The target is a glycosyltransferase from Bacteroides.

Target sequence: KFIEAIPLNRESLSHTDEKDIILCMVAGFRPQKDQDTLIRTMKLLPANYKLWLVGDGVRRSKCEEIAKVEQVEKRVVFWGIRSDIPNILKTADVIIMSSHWEGFGLAAVEGMAAGKPVIASNVPGLAEVVNGYGLLFNKEEAYELAQLIERLFHDENFYIDIASRCKNRALDFDMTIMVENYL

Starting minibinder sequence: DRKQRFFEVLAKFVDNIKESGRFSLDDIDFMLRALSYLRKHGDFSPEDREKIKEMIEFLEKIRQ

Backbone model:
């Protein structure tokens, strides 16, 4: 499903320009997910970077307030719960996971399957999937995260290499999902 | 080879759960589906097949 998804039309989306660079995280708003770090990272990035936060949860209101305090609220879109995750992932330019831990980092695998570079915190549950394929940053390190993001979008060959490695990694897990879909 | 890599990642996640005690039911359900698939379709050594069985038993137990 994630491999075959069709991107959304960016021009039909409110407040989105074709020139925008879209960062996306799909996760519930729980303390362990630490969307705070992504929001703070936006302050370190140029104005054409936009952040899509997909999901809902107890920390959403606090994250909205952090975006206001950091003066990045116009660049952060809170999507809420969505049923079209594969299409959203295919539309974004990079998928980010800032969690302090994960059981199995399915959201990272899903981003990889959508053909996108994945940047994840170097923590249990994410490192095992991402290390050697995508990019890892030390949890809570907004400056380090910003540097990795900028590198992806200032070095086209690097972007292509990481996206390719991620997509190949997703195949290690995707066979189980594809078999289930055909049965 | 991909199935071997998948198995190895799943084994690490089971170890993470044992060490931390942290898990979600959705993650457990996915891992059980993946291990069931690997047991049915993988060409694993007898040692690895026994490990898969043990992981399934552990995950089933903590899911309840």
């Amino acid at each position: 499903k994630f491999i075959e998804a069709i991107p959304l039309n960016r021009e039909s989306l409110s407040h989105t320009d074709e020139k925008d660079i879209i960062l996306c995280m799909v996760a519930g708003f729980r303390p362990q997910k630490d969307q705070d770090t992504l929001i703070r990272t936006m302050k370190l990035l140029p104005a054409n970077y936009k952040l899509w936060l997909v999901g809902d949860g107890v920390r959403r209101s606090k994250c909205e307030e952090i975006a206001k305090v950091e003066q990045v609220e116009k660049r952060v879109v809170f999507w809420g719960i969505r049923s079209d995750i594969p299409n959203i992932l295919k539309t974004a330019d990079v998928i980010i996971m800032s969690s302090h831990w994960e059981g199995f980092g399915l959201a990272a695998v899903e981003g990889m399957a959508a053909g996108k570079p994945v940047i994840a915190s170097n923590v249990p549950g994410l490192a095992e999937v991402v290390n050697g394929y995508g990019l890892l940053f030390n949890k809570e390190e907004a400056y380090e995260l910003a540097q990795l993001i900028e590198r992806l979008f200032h070095d086209e060959n690097f972007y292509i290499d990481i996206a390719s490695r991620c997509k190949n990694r997703a195949l290690d897990f995707d066979m189980t999902i594809m078999v289930e879909n055909y049965l | 080879d991909r199935k071997q890599r998948f198995f190895e990642v799943l084994a690490k996640f089971v170890d993470n759960i044992k060490e931390s005690g942290r898990f979600s039911l959705d993650d457990i359900d996915f891992m059980l589906r993946a291990l069931s698939y690997l047991r049915k379709h993988g060409d694993f050594s007898p040692e690895d097949r026994e490990k898969i069985k043990e992981m399934i038993e552990f995950l089933e137990k903590i899911r309840q």

All structures and binding outcomes here come from computation rather than measurement.

## Arg5Gln

In the starting design, the first parent, Arg5 on helix 1 forms a salt bridge with the target's Asp172 but also lies near its positively charged Arg169. What does a neutral glutamine do here?

Predicted binding is weaker, and the variant cannot be placed reliably on the target. Losing the salt bridge may cost more than is gained by easing the repulsion.

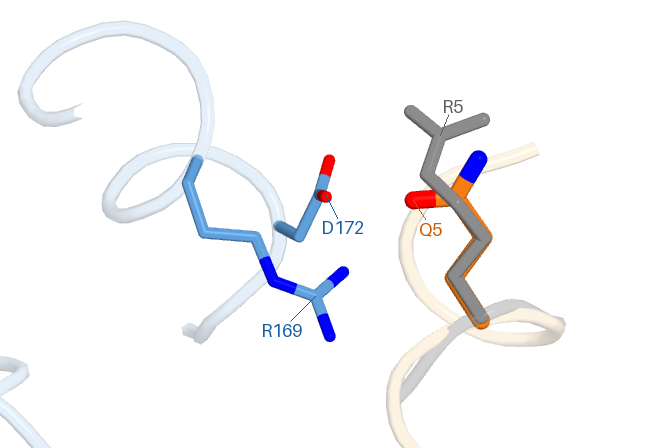
Arg5Gln is shown with the old side chain in gray, the new one in orange, and target residues Arg169 and Asp172 in blue. Dashes in these pictures mark polar contacts in a single prediction; the discussion ignores those that don't recur across predictions.

## Leu10Arg

Leu10, on the binder's first helix, rests against the target's Phe104. How does arginine fare in its place?

The mutation is expected to hurt. No dependable bound structure emerges, but a charged group is probably a poor substitute for a hydrophobic side chain covering this aromatic ring.

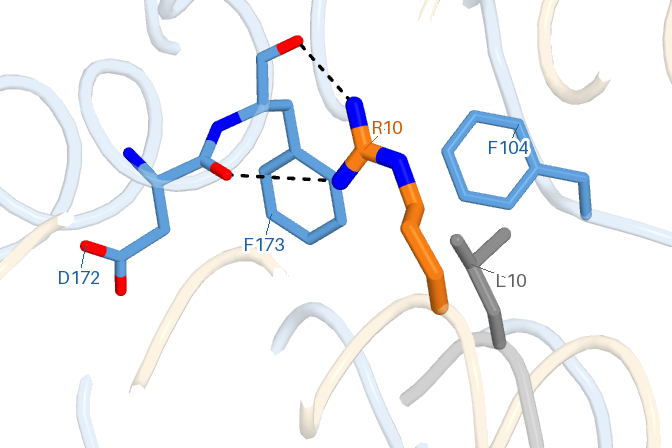
Leu10Arg is shown with target residues Phe104, Asp172 and Phe173.

## Asn16Gln

The binder's Asn16, also on helix 1, hydrogen-bonds to the target's Glu128. What happens when glutamine carries the same amide one carbon farther out?

The variant has weaker predicted binding, and its position on the target is uncertain. The hydrogen bond may depend on the shorter reach of asparagine.

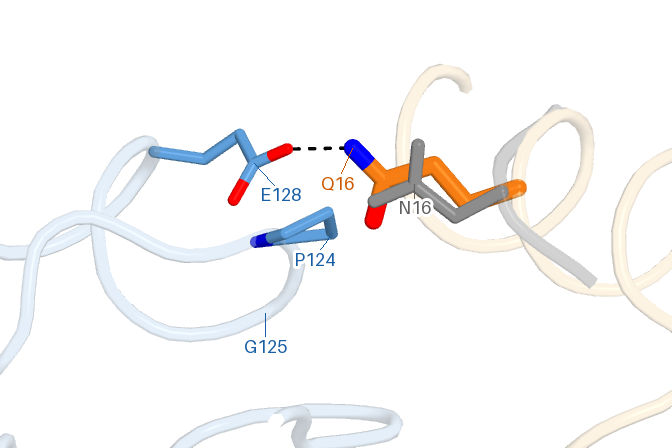
Asn16Gln appears beside the target's Pro124, Gly125 and Glu128.

## Val9Ile

Val9 on helix 1 packs against the target's Phe173. Does the slightly larger isoleucine help or hurt?

It is expected to hurt. Without a trustworthy model of the complex the cause is unclear, though the site may lack room for another carbon.

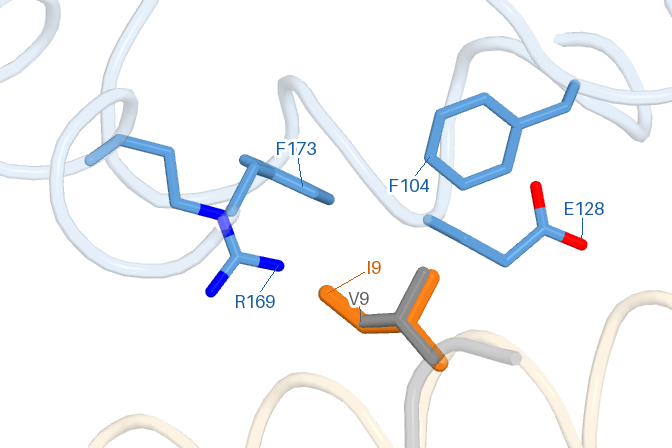
Val9Ile is drawn among target residues Phe104, Glu128, Arg169 and Phe173.

## Asp27Pro

On the binder's second helix, Asp27 lies against the target's Gly103 and Phe104 and hydrogen-bonds to their backbone. What follows from putting proline here?

Predicted binding weakens, and no clear binding arrangement is found. Proline cannot make those bonds, and its rigid ring may also distort the helix or fit badly against the target loop.

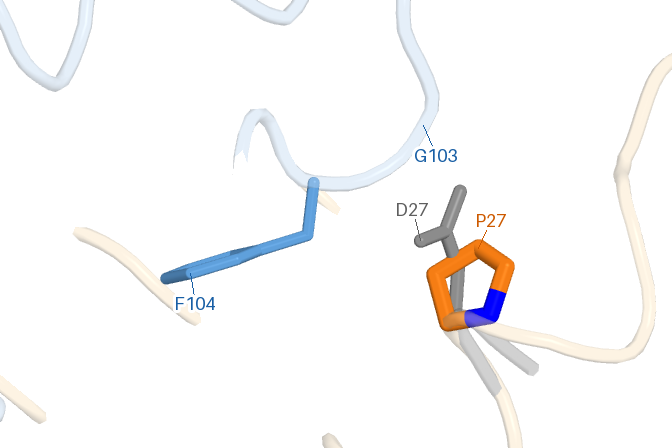
The Asp27Pro variant is laid onto the parent's pose beside target residues Gly103 and Phe104.

## Phe6Ile

Phe6 on helix 1 meets another aromatic residue, the target's Phe173. How does isoleucine, hydrophobic but branched, compare?

Binding is predicted to be weaker, with the new contacts left unresolved. A broad, flat ring plausibly covers this patch more fully than isoleucine can.

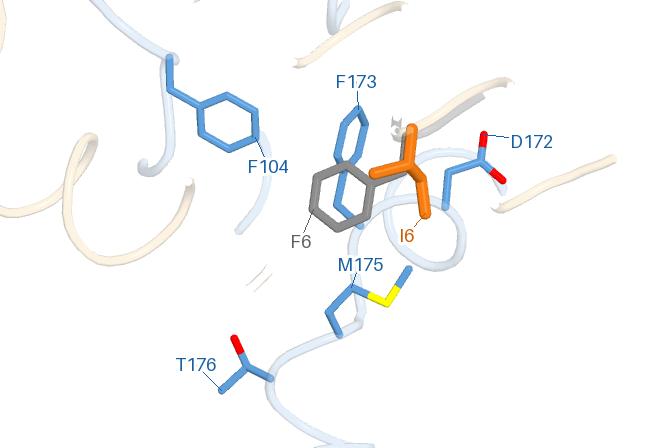
Phe6Ile is shown with the target's Phe104, Asp172, Phe173 and Met175.

## Lys3Arg

Lys3, near the start of helix 1, has no lasting contact with the target. What is the effect of arginine, which keeps the charge?

Predicted binding is about the same, so the mutation is not kept. Arg3 gains a hydrogen bond to the target's Tyr182, but such a bond at the edge of an interface may offer little over bonding to water.

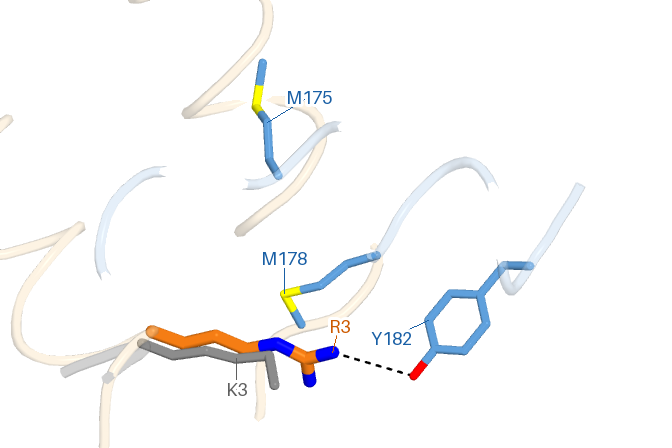
Lys3Arg appears with target residues Met175, Met178 and Tyr182.

## Asp27Ser

The parent still has Asp27, hydrogen-bonded to the target backbone at Gly103 and Phe104. What if it becomes a small, uncharged serine?

This is expected neither to help nor to hurt, and the parent stays. Ser27 touches both residues without making the hydrogen bonds. Their value may have been offset by the cost of partly burying a charge, which suggests that proline's difficulty lay in its shape or rigidity.

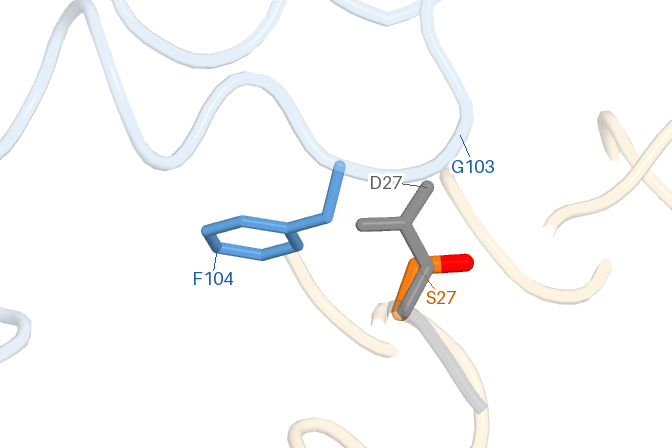
Asp27Ser is drawn next to the target's Gly103 and Phe104.

## Arg33Gln

Arg33 on helix 2 only grazes the target's Glu180. Does glutamine change anything?

Predicted binding is essentially unchanged, and the variant is set aside. Gln33 brushes the target's Met175. Elsewhere, the binder's Phe6 reaches target Met178, while its Tyr37 meets target Met175 and hydrogen-bonds to the backbone of Val179. These added contacts bring no evident benefit.

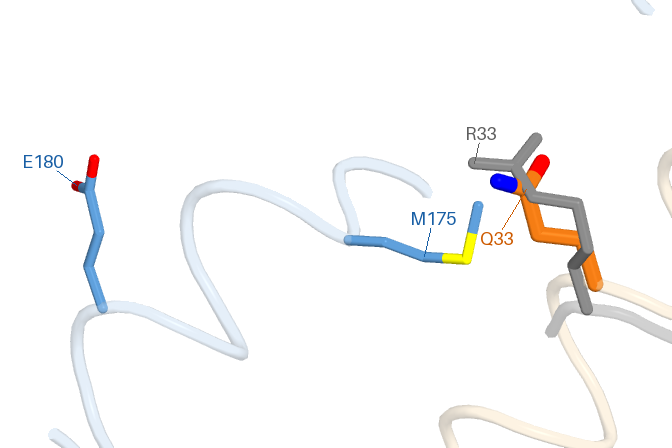
Arg33Gln is shown with target residues Met175 and Glu180.

## Arg2Asn

Arg2, at the start of helix 1, hydrogen-bonds to the side chain and backbone of the target's Asn168, lies along Leu171 and Asp172, and forms a salt bridge with the latter. How does asparagine do instead?

The swap is expected to hurt, leaving the starting design as the parent. The variant has no well-defined placement, but a short, neutral side chain seems unlikely to span these partners and cannot form the salt bridge.

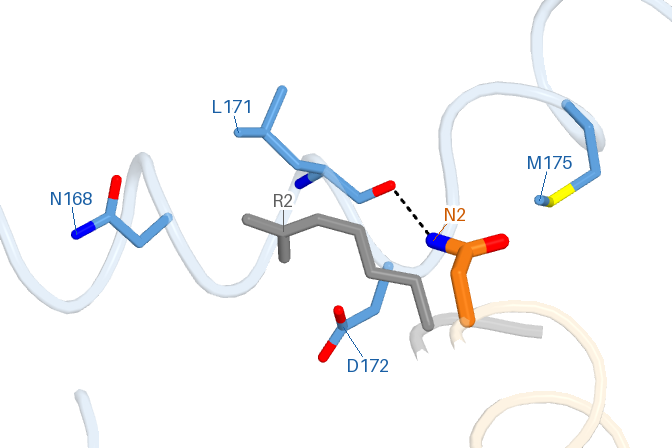
Arg2Asn appears with the target's Asn168, Leu171, Asp172 and Met175.

## Ser24Glu

Ser24 sits in the loop between the binder's first and second helices and makes no consistent target contact. What does glutamate do there?

Predicted binding is stronger, and this variant becomes the parent. Glu24 forms salt bridges with the target's Arg30 and Lys33, hydrogen-bonds to Gln32 and leans on Trp101. Reaching this positive patch apparently outweighs coming close to the target's negatively charged Glu102.

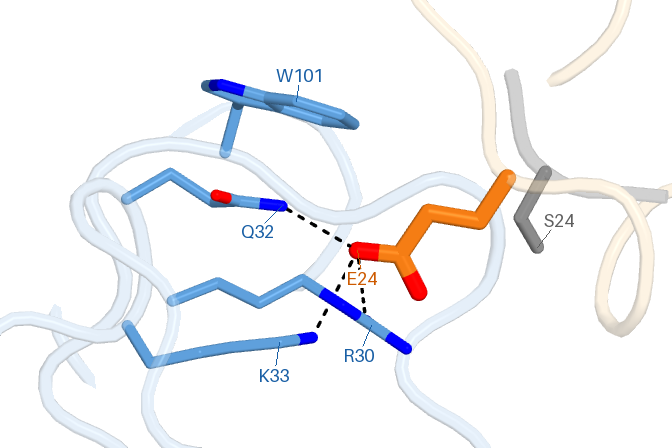
Ser24Glu is drawn with target residues Arg30, Gln32, Lys33 and Trp101.

## Phe13Pro

Phe13 on helix 1 nestles among the target's Phe104, Gly125, Glu128 and Val129. What comes of replacing it with proline?

Predicted binding is weaker than the new parent's. Pro13 touches only Phe104. The binder's Arg2 also loses its bond to the target's Asn168 backbone and its packing against Asp172, and binder Arg5 is no longer near target Arg169. Proline probably both leaves the site underfilled and disturbs the helix.

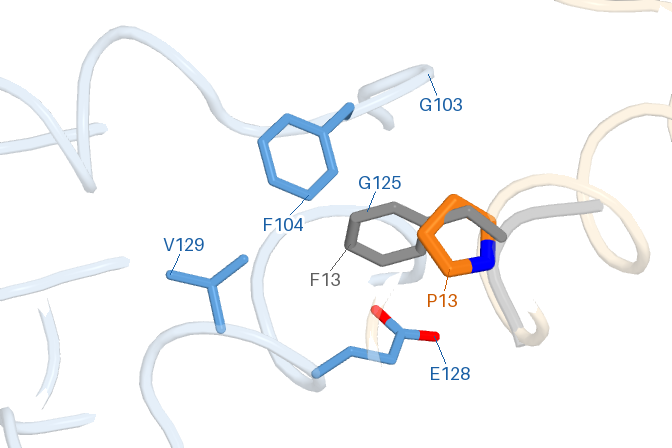
Phe13Pro is shown among the target's Phe104, Gly125, Glu128 and Val129.

## Asp27Ala

With Glu24 in the parent, Asp27 touches the target's Gly103, hydrogen-bonds to its backbone and sits near the like charge of Glu102. How does alanine fare at position 27?

It is expected to help, and the parent becomes Ser24Glu + Asp27Ala. Ala27 fits against target Gly103 and Phe104, while the binder's Glu24 takes up a bond to the Gly103 backbone. Alanine likely relieves repulsion while favoring a helix more than serine or proline does. Those were tried without Glu24, however, so the comparison is imperfect.

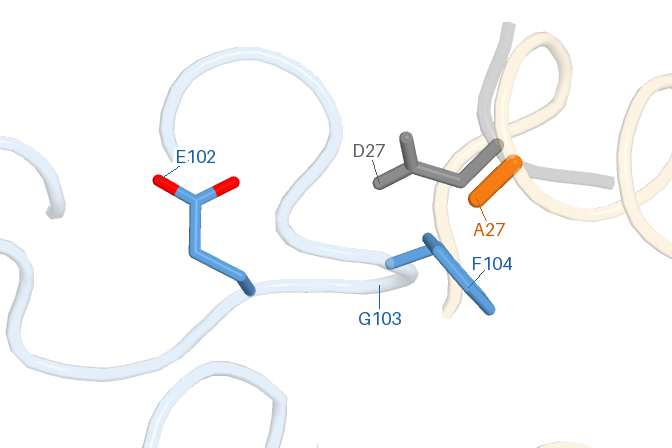
Asp27Ala appears beside target residues Glu102, Gly103 and Phe104.

## Lys12Asn

Lys12 on helix 1 lies against the target's Glu128. What happens with the shorter, neutral asparagine?

Weaker binding is predicted, so lysine stays. Asn12 still touches Glu128, while the binder's Tyr37 leaves target Met175 for Asp174 and Ile177, hydrogen-bonding to Asp174. The contacts give no clear explanation, though losing a positive charge near Glu128, or asparagine's lower helix propensity, could contribute.

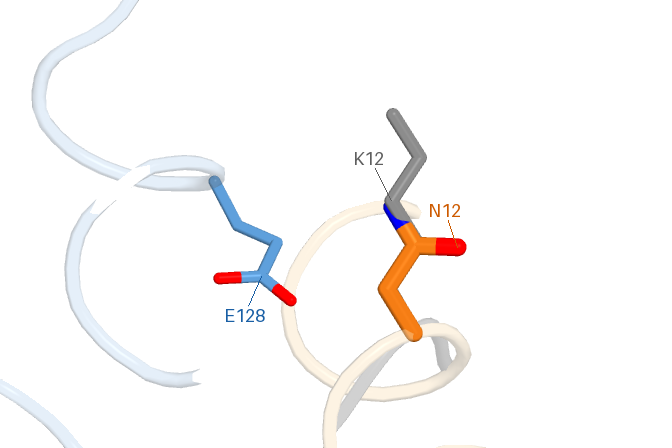
Lys12Asn is drawn with the target's Glu128.

## Arg2Met

The parent's Arg2 retains its hydrogen bonds to target Asn168, its packing against Leu171 and Asp172, and its salt bridge. What does methionine, long but nonpolar, do here?

Predicted binding is far weaker. Met2 only skims Leu171 and Asp172, and the binder's Val9 loses contact with target Phe104. Together with Arg2Asn, this suggests that the site needs reach, charge and hydrogen bonding in the same side chain.

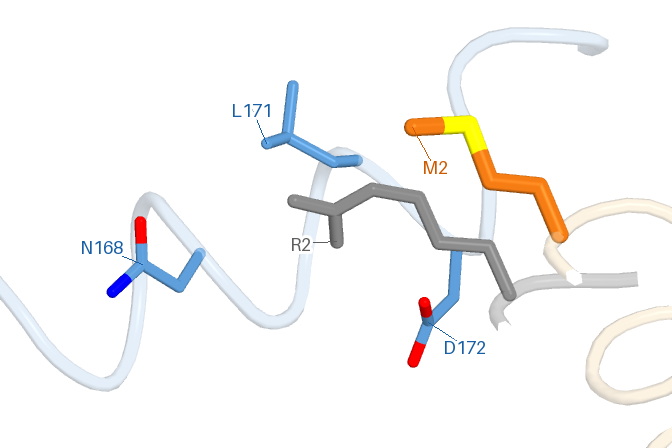
Arg2Met is shown with target residues Asn168, Leu171 and Asp172.

## Phe13Gln

The binder's Phe13 still contacts the target's Phe104, Gly125, Glu128 and Val129. How does a polar glutamine compare with the aromatic ring?

It is expected to help greatly, and the mutation joins the parent. Gln13 gives up Val129 but keeps the other contacts and hydrogen-bonds to the backbone of Phe104 and Gly125. The binder's Glu24 also settles against target Gly103, and its Tyr37 against target Met178. The amide probably satisfies backbone groups that neither phenylalanine nor proline could, while suiting the helix.

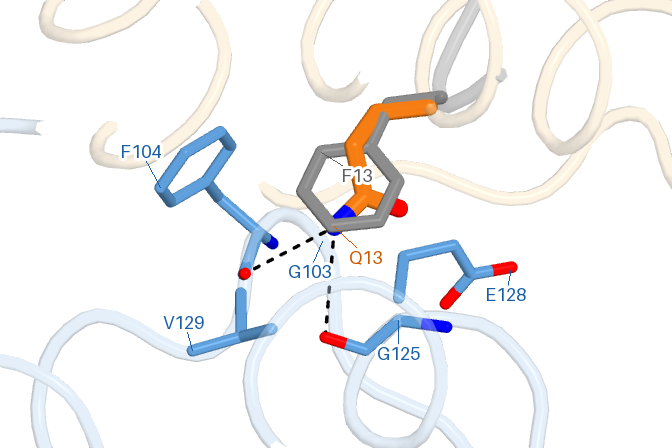
Phe13Gln appears among the target's Phe104, Gly125, Glu128 and Val129.

## Phe30Tyr

Phe30 on helix 2 covers the target's Phe104, Leu106 and Met175. What does adding tyrosine's hydroxyl do?

Predicted binding hardly changes, and phenylalanine is retained. Tyr30 touches the same residues, suggesting that the ring does the work and the hydroxyl is merely tolerated.

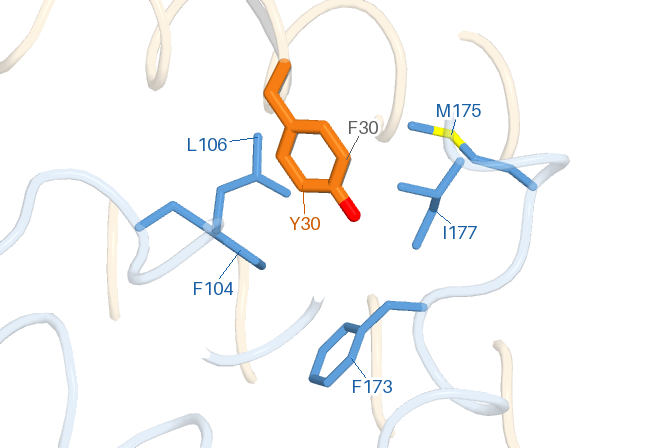
Phe30Tyr is drawn with target residues Phe104, Leu106 and Met175.

## What the target wants

The best design overall is Phe13Gln + Ser24Glu + Asp27Ala. Its predicted binding is far stronger than the starting design's, and its interface is modelled with confidence.

Final sequence: DRKQRFFEVLAKQVDNIKESGRFELDAIDFMLRALSYLRKHGDFSPEDREKIKEMIEFLEKIRQ

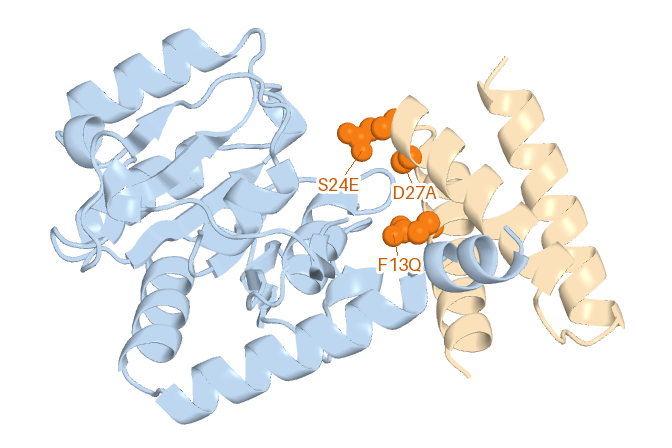
The final complex shows the target in pale blue and the binder in pale orange, with side chains that differ from the start as orange spheres.

On the binder's first helix, the predictions favor arginines at positions 2 and 5, paired with the target's Asp172. Hydrophobic Phe6, Val9 and Leu10, joined by an aromatic ring at position 30, cover the target patch around Phe104, Phe173 and Met175. Glutamine is favored at position 13, where it bonds to the target backbone, with Lys12 and Asn16 retained beside target Glu128.

In the binder's loop, the predictions favor glutamate at position 24, reaching the target's Arg30 and Lys33. Alongside it, they favor a small, neutral alanine at position 27 on helix 2.

The predictions disfavor proline at positions 13 and 27, arginine at position 10, and the neutral replacements tried at positions 2, 5 and 12. Even the mild-looking Phe6Ile, Val9Ile and Asn16Gln are expected to hurt, so size and shape appear to matter there as well as chemical class.